# Editing a nanobody against a universal stress protein

A tryptophan sits in a loop of the target, a universal stress protein, with a beta strand on one side and more loops on the other. Our binder, a nanobody, reaches this site mainly through its CDR2 and CDR3 loops.

Target: MYEHILVSSDGSDLAQAGVDHGLRLAKIHGSKVTAVTVTEPLGGQFAFASDLWSPSEGEIAAYDKNQAAIAKRILERIRQDAEATGVPIETIHVPWRTPANALVEIAEQCGCSLIVMSSHGRTGLSRAMLGSQTTQVVSTSKVPVLVVR

Starting binder: QVQLVETGGGLVQPGGSLRLSCTASGFTLSKYILRWVRQAPGKGLEWLSGIEVDTGLKTYADSVKGRFTISRDNAKNTLYLQMNSLQPDDTAVYFCAAEDALRYYRNGQPNRGYYWGQGTQVTVSS

In silico complex, binder last:
């Protein structure tokens, strides 16, 4: 059933619970795993300011270098966890995307049969609600989504 | 099937303006990362501007920021570059490009593709 599991992480402790759960599930079912981390476009909230702001070339280069280093660290930790668990894994970094759009698209392109993610990212504000990116994945995914709390 | 065609190039005096157009056929521009790039004679490719897919964030190279404006018209499936205050060192062949919105690194290796237009010549000369 779950032949290919996608796990996502932004590097937070909350995301790690999702990763751990996904790896454990993959071990039980003999699944392969694709670990994905998504780094967002520079500007965050300011990216929605339309034409009022644009980053400089130097800001873009510095941002990209920093985000690549962060993504490498996150994925290497997941790779080490998968090796320790005996789960076959590949890792993907998707730059300059929103997490929900990227995760759904990667799952489709890689032929994943399950998406495993945490209920919140770094800034979860309410126990009663899913984070905005998690909500979007659940509502737009073509495959089952396992949300780990 | 997939094609990008640039128009609007030509000869302009220093300080002048031009608007380049890039019309896509065979795909929907709004689903791609959109870019303008130029190549001066004997030089490499220089990225100028782009529109990001998720946020629509417009980005510019420092050399053109404030003079060039990127925009798109989704109804016409067309990307634009408004170029103002042109100088002789803006002389180049200008290309539009559409990059797969799902660019990524798999096990550290890049996995992305581009569609390129044929280019249009801009010459800034007295």

All structures and outcomes here come from computation, not experiment. Numbering is sequential along each chain, not by an antibody scheme, and residues are the binder's unless labelled as the target's. Each mutant is built from and compared with the reference, the best design so far.

## K58N + Y105L + N107K

In CDR2, K58 forms a salt bridge with target D51. In CDR3, Y105 rests on target P95, and N107 hydrogen-bonds to target R79 and T91. With these edits, the binder is predicted to bind far less tightly. No reliable pose emerges. A lysine near target R79 may be repelled, but the edits cannot be separated.

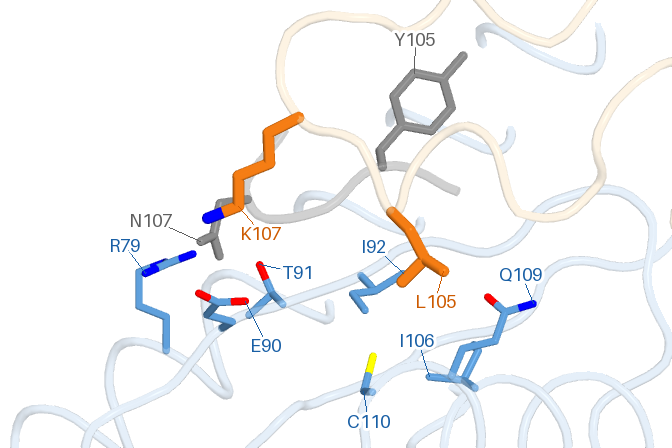
Y105L and N107K near target R79, E90 and T91, with old side chains gray, new ones orange and target residues blue. Throughout, dashed lines are the polar contacts of just the one model drawn; the text goes by what most predictions agree on, which may be fewer bonds.

## I33R + A101G + R103W

I33 in CDR1 has no stable contact, while in CDR3 the A101 backbone hydrogen-bonds to target R97 and R103 lies against target W96. This mutant is expected to bind more avidly and becomes the reference. R33 only grazes target W96, G101 brushes target R97, and W103 finds no steady partner, so the contacts do not explain the gain.

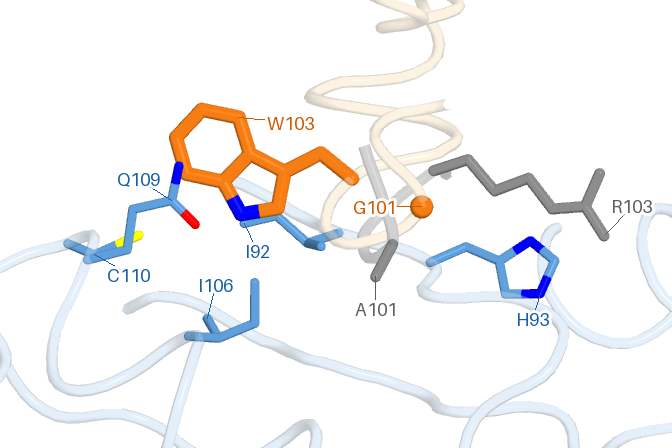
R103W and A101G near target I92, H93 and I106, with the old binder laid onto the new pose.

## D54Y

D54 in CDR2 forms a salt bridge with target R97 and hydrogen-bonds to target T98 and N101. In the presence of D54Y, predicted binding is diminished. Tyrosine hydrogen-bonds to target R97 and E105, but that probably cannot replace a compact carboxylate that both pairs with a charge and accepts hydrogen bonds.

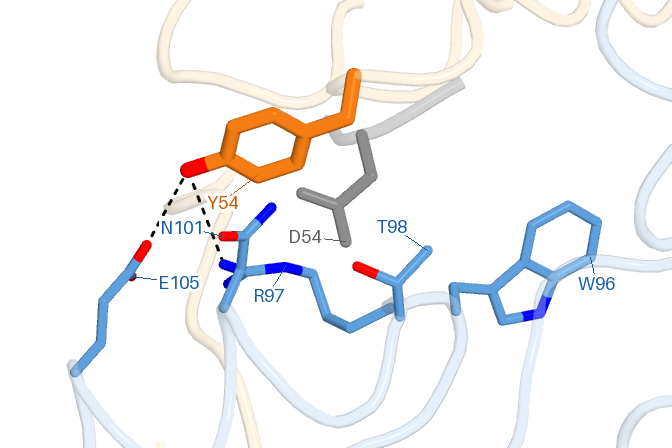
D54Y beside target R97, T98, N101 and E105.

## T59V + L102T

T59 in CDR2 touches target P55 and I60, and L102 in CDR3 leans on the target helix at E105, I106 and Q109. The pair sharply reduces predicted affinity, leaving no dependable pose. Threonine may cover the helix poorly, though losing the hydroxyl at 59 could also matter.

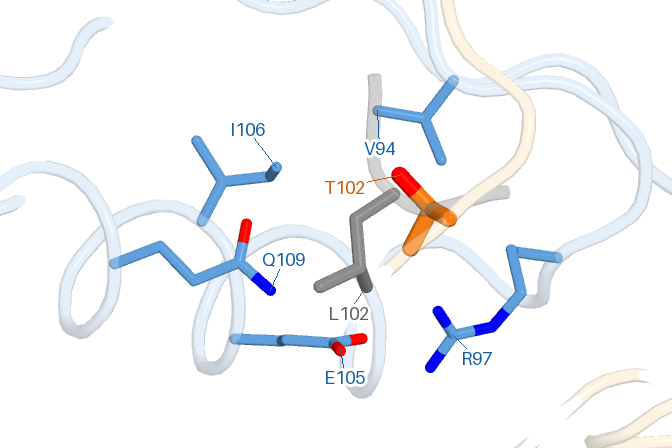
L102T beside target V94, E105, I106 and Q109.

## T55N

T55 in CDR2 sits against target P41, A47 and F48. Predicted affinity goes up, and the edit joins the reference. N55 hydrogen-bonds to the backbone of target L42 and G44, and pairs backbone to backbone with target F48. Its amide plausibly suits the exposed peptide groups of this loop.

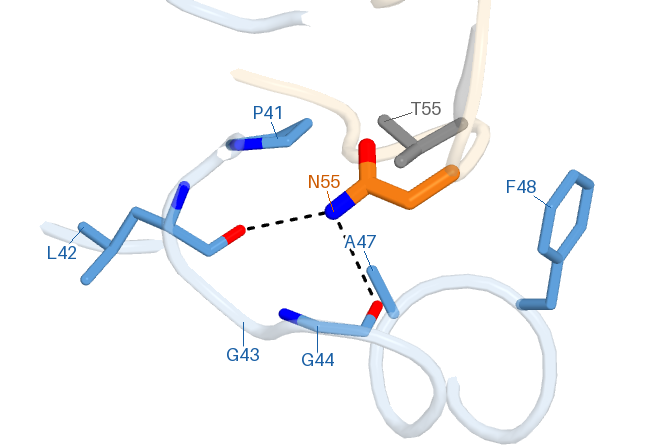
T55N among target P41, L42, G44, A47 and F48.

## N55P + R106K

N55 holds those new bonds, and R106 in CDR3 forms a salt bridge with target E90. Once both edits are introduced, the modelled interaction weakens greatly, and the pose is uncertain. Lysine keeps the charge, so suspicion falls on proline, which lacks both a side-chain amide and a backbone NH.

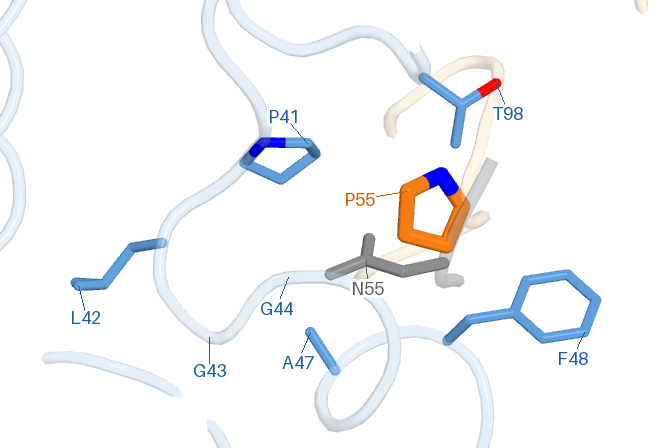
N55P beside target L42, G44 and F48.

## L57I

L57 in CDR2 nestles among target L42, A47, W53, P55 and W96. With L57I, the binder is predicted to bind far less tightly. Isoleucine loses target L42 and A47, and N55 loses its bonds to target L42 and F48. Branching next to the backbone may unsettle this stretch of CDR2.

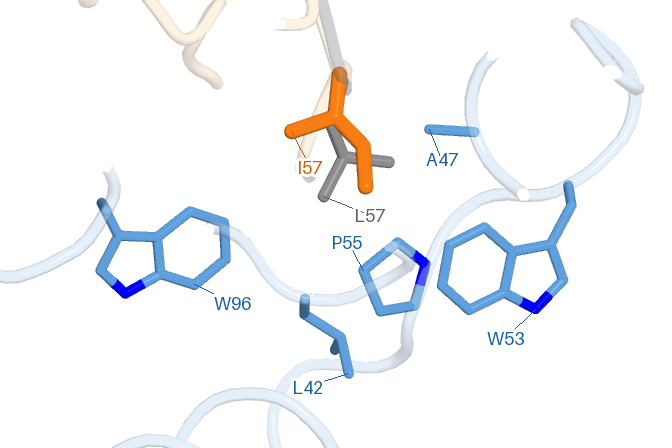
L57I among target L42, A47, W53, P55 and W96.

## E52L

E52 in CDR2 lies against target W96. The E52L mutant is expected to bind much less avidly than the reference. Leucine keeps that contact and adds target P41, but N55 loses its bonds to target L42, G44 and F48. The added nonpolar contact seems to cost a neighbour its hydrogen bonds.

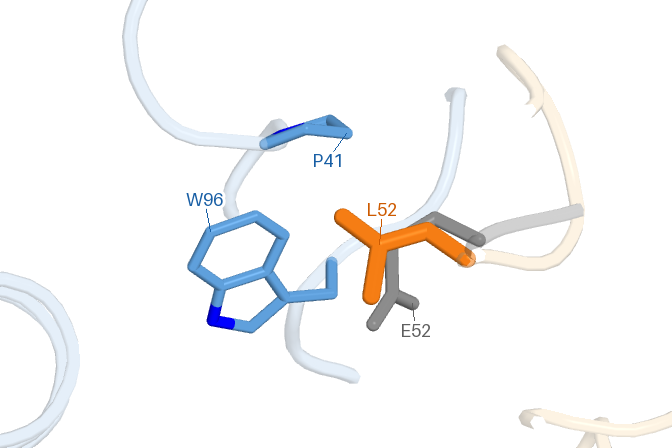
E52L beside target P41 and W96.

## N55G + L57E + G113R

N55 and L57 both engage the region around target L42 and A47, while G113 in CDR3 has no stable contact. With these edits present, predicted binding is greatly diminished. No trustworthy pose results. Removing the amide and putting a charge among nonpolar residues are both plausible causes.

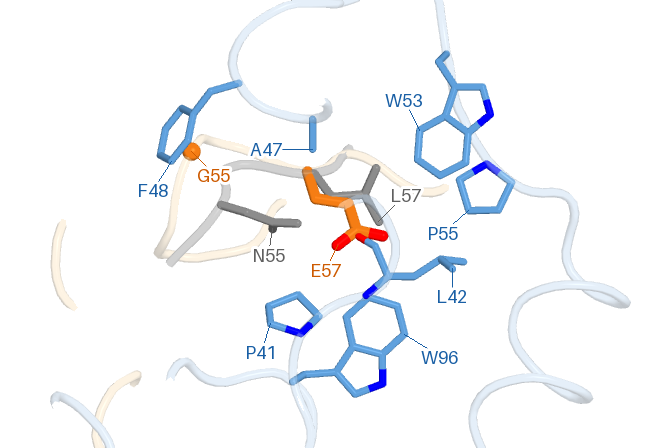
L57E and N55G near target L42, W53 and W96, with the mutant laid onto the earlier pose.

## D54L + Y104L + Y105M

D54 bonds to target R97, T98 and N101. In CDR3, Y104 covers target I92, V94 and I106, and Y105 touches target H93 and P95. Together the edits severely reduce predicted affinity, and the binder cannot be placed reliably. Leucine cannot make aspartate's polar bonds, although losing the aromatic rings may contribute.

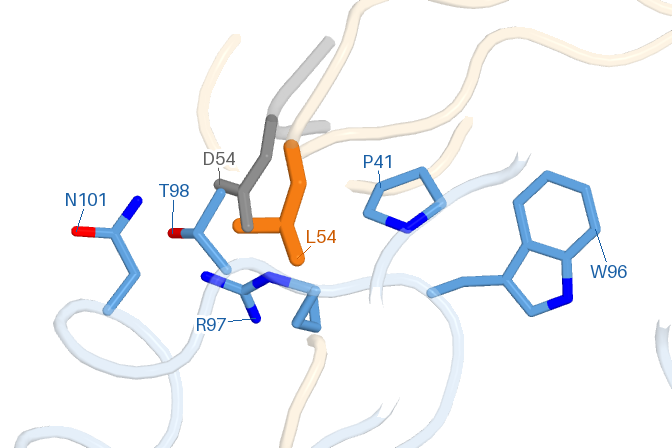
D54L near target R97, T98 and N101, with the mutant laid onto the earlier pose.

## E52G + Y104R

E52 touches target W96, and Y104 covers the nonpolar patch around target I92. Computed affinity falls steeply, with no credible pose. Glycine may loosen CDR2, or arginine may fit poorly in this setting; the pair cannot tell us which.

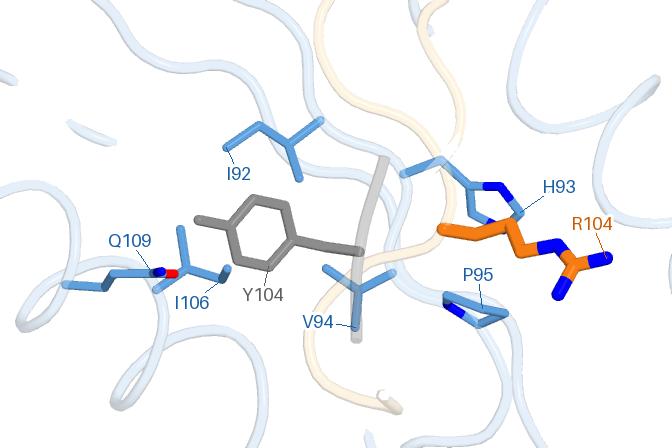
Y104R beside target I92, V94 and I106.

## L57Y + Y104R

L57 occupies the cluster that includes target W53 and W96, and Y104 still covers target I92, V94 and I106. Once these edits are introduced, the modelled interaction strengthens, making this mutant the reference.

The pose shifts. Y57 meets target P41, F48 and W96, while R104 touches target I92 and forms a salt bridge with target E90. W103 now pairs with the backbone of target H93, and N55 merely brushes target Q45. Y104R thus appears in both a loss and a gain, so its value probably depends on the accompanying edit and the pose.

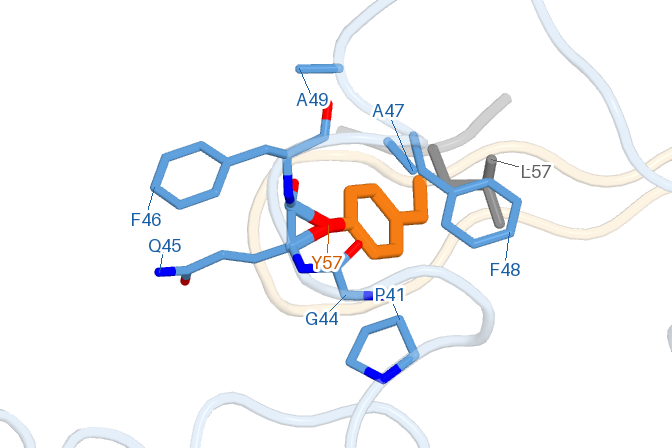
L57Y beside target P41, A47 and F48.

## Y105A

Y105 now lies on target helix residues K72 and L75, its backbone bonded to target T91. With Y105A, the binder is predicted to bind far less tightly. The pose moves, alanine pairs with the backbone of target H93, and distant Y57 loses target P41. The ring probably helps hold CDR3 in register along the strand.

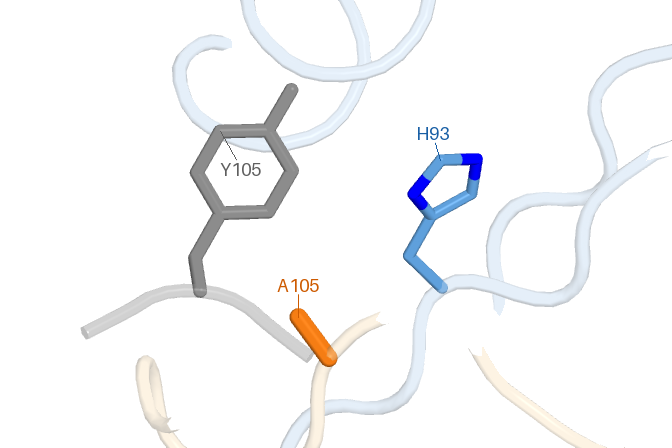
Y105A near target H93, with the old binder laid onto the new pose.

## D54R + N55Y + G108A

D54 retains its salt bridge with target R97, whereas N55 and CDR3's G108 only skim target Q45 and K72, respectively. This mutant is expected to bind much less avidly than the reference. Its pose is unresolved. Repulsion between R54 and target R97 is a reasonable guess, though no edit is isolated.

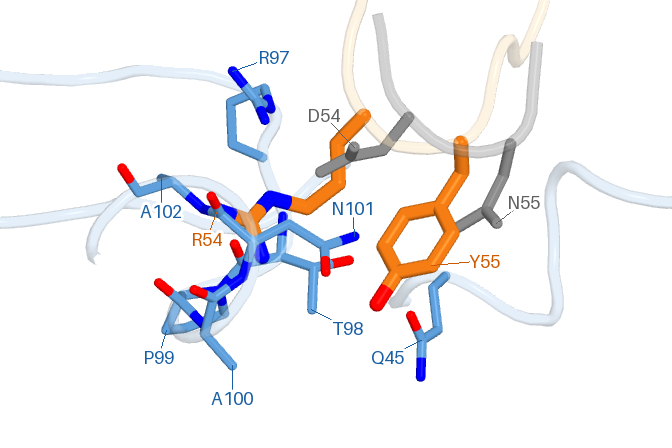
D54R and N55Y near target Q45, R97 and T98, with the mutant laid onto the earlier pose.

## N55I + Y57L + W103S

N55 grazes target Q45, Y57 contacts target P41, F48 and W96, and W103 lies along target H93 and P95. In the presence of these edits, predicted binding is much diminished. In a shifted pose, I55 touches target F48, L57 meets target A47, W53 and W96, and S103 scarcely reaches the strand. The lost aromatic rings may have supported the reference pose.

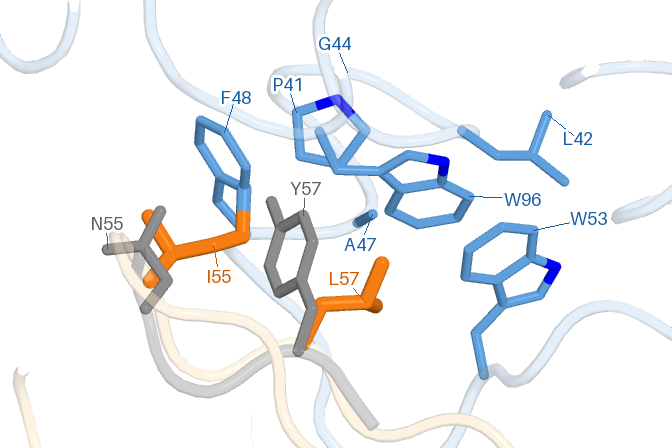
Y57L and N55I among target P41, A47, F48, W53 and W96.

## R104F

R104 pairs with target E90 and rests on target I92. The R104F edit greatly reduces predicted affinity. Phenylalanine settles on target P95 as the pose shifts, W103 loses target H93, and Y105 loses target K72. Earlier references carry an aromatic residue here, so the salt bridge seems important to this particular pose.

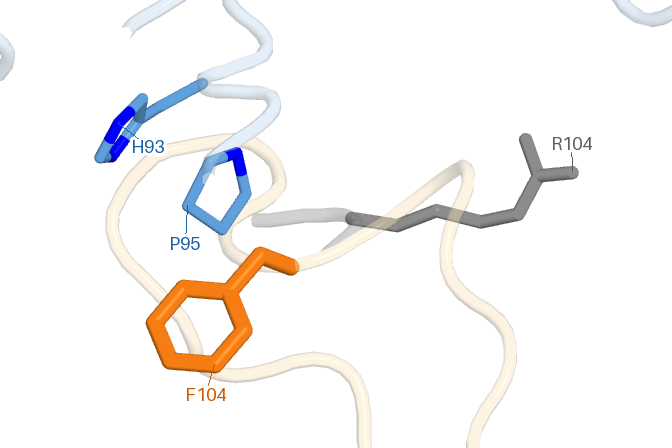
R104F near target H93 and P95, with the old binder laid onto the new pose.

## What this target wants

The best design carries I33R + T55N + L57Y + A101G + R103W + Y104R. It is predicted to bind far better than the start, with a confidently modelled interface.

Final binder: QVQLVETGGGLVQPGGSLRLSCTASGFTLSKYRLRWVRQAPGKGLEWLSGIEVDNGYKTYADSVKGRFTISRDNAKNTLYLQMNSLQPDDTAVYFCAAEDGLWRYRNGQPNRGYYWGQGTQVTVSS

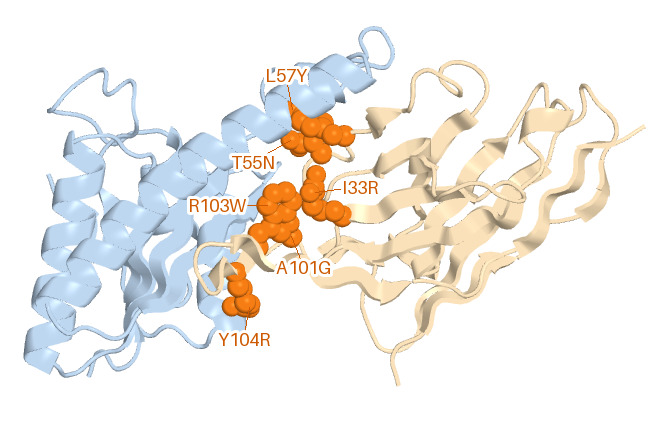
The final complex, with the target pale blue, the binder pale orange and side chains that differ from the start as orange spheres.

In CDR2, the predictions favor a small, acidic D54 facing target R97, T98 and N101. They favor surrounding target W96 with E52, Y57, T59 and CDR1's R33, with the tyrosine also reaching target P41 and F48. An amide at 55 helps in the earlier pose, though its final role is unclear.

In CDR3, they favor a nonpolar L102 on target I92, V94 and I106, an aromatic W103 along target H93 and P95, a positive R104 facing target E90, and a large Y105 against target K72 and L75. Single edits support the last two most directly.

The predictions argue against replacing D54, putting leucine at 52 or isoleucine at 57, shrinking Y105, or trading R104 for phenylalanine. Even a conservative edit can cost contacts elsewhere, so judge each side chain by its effect on the whole pose.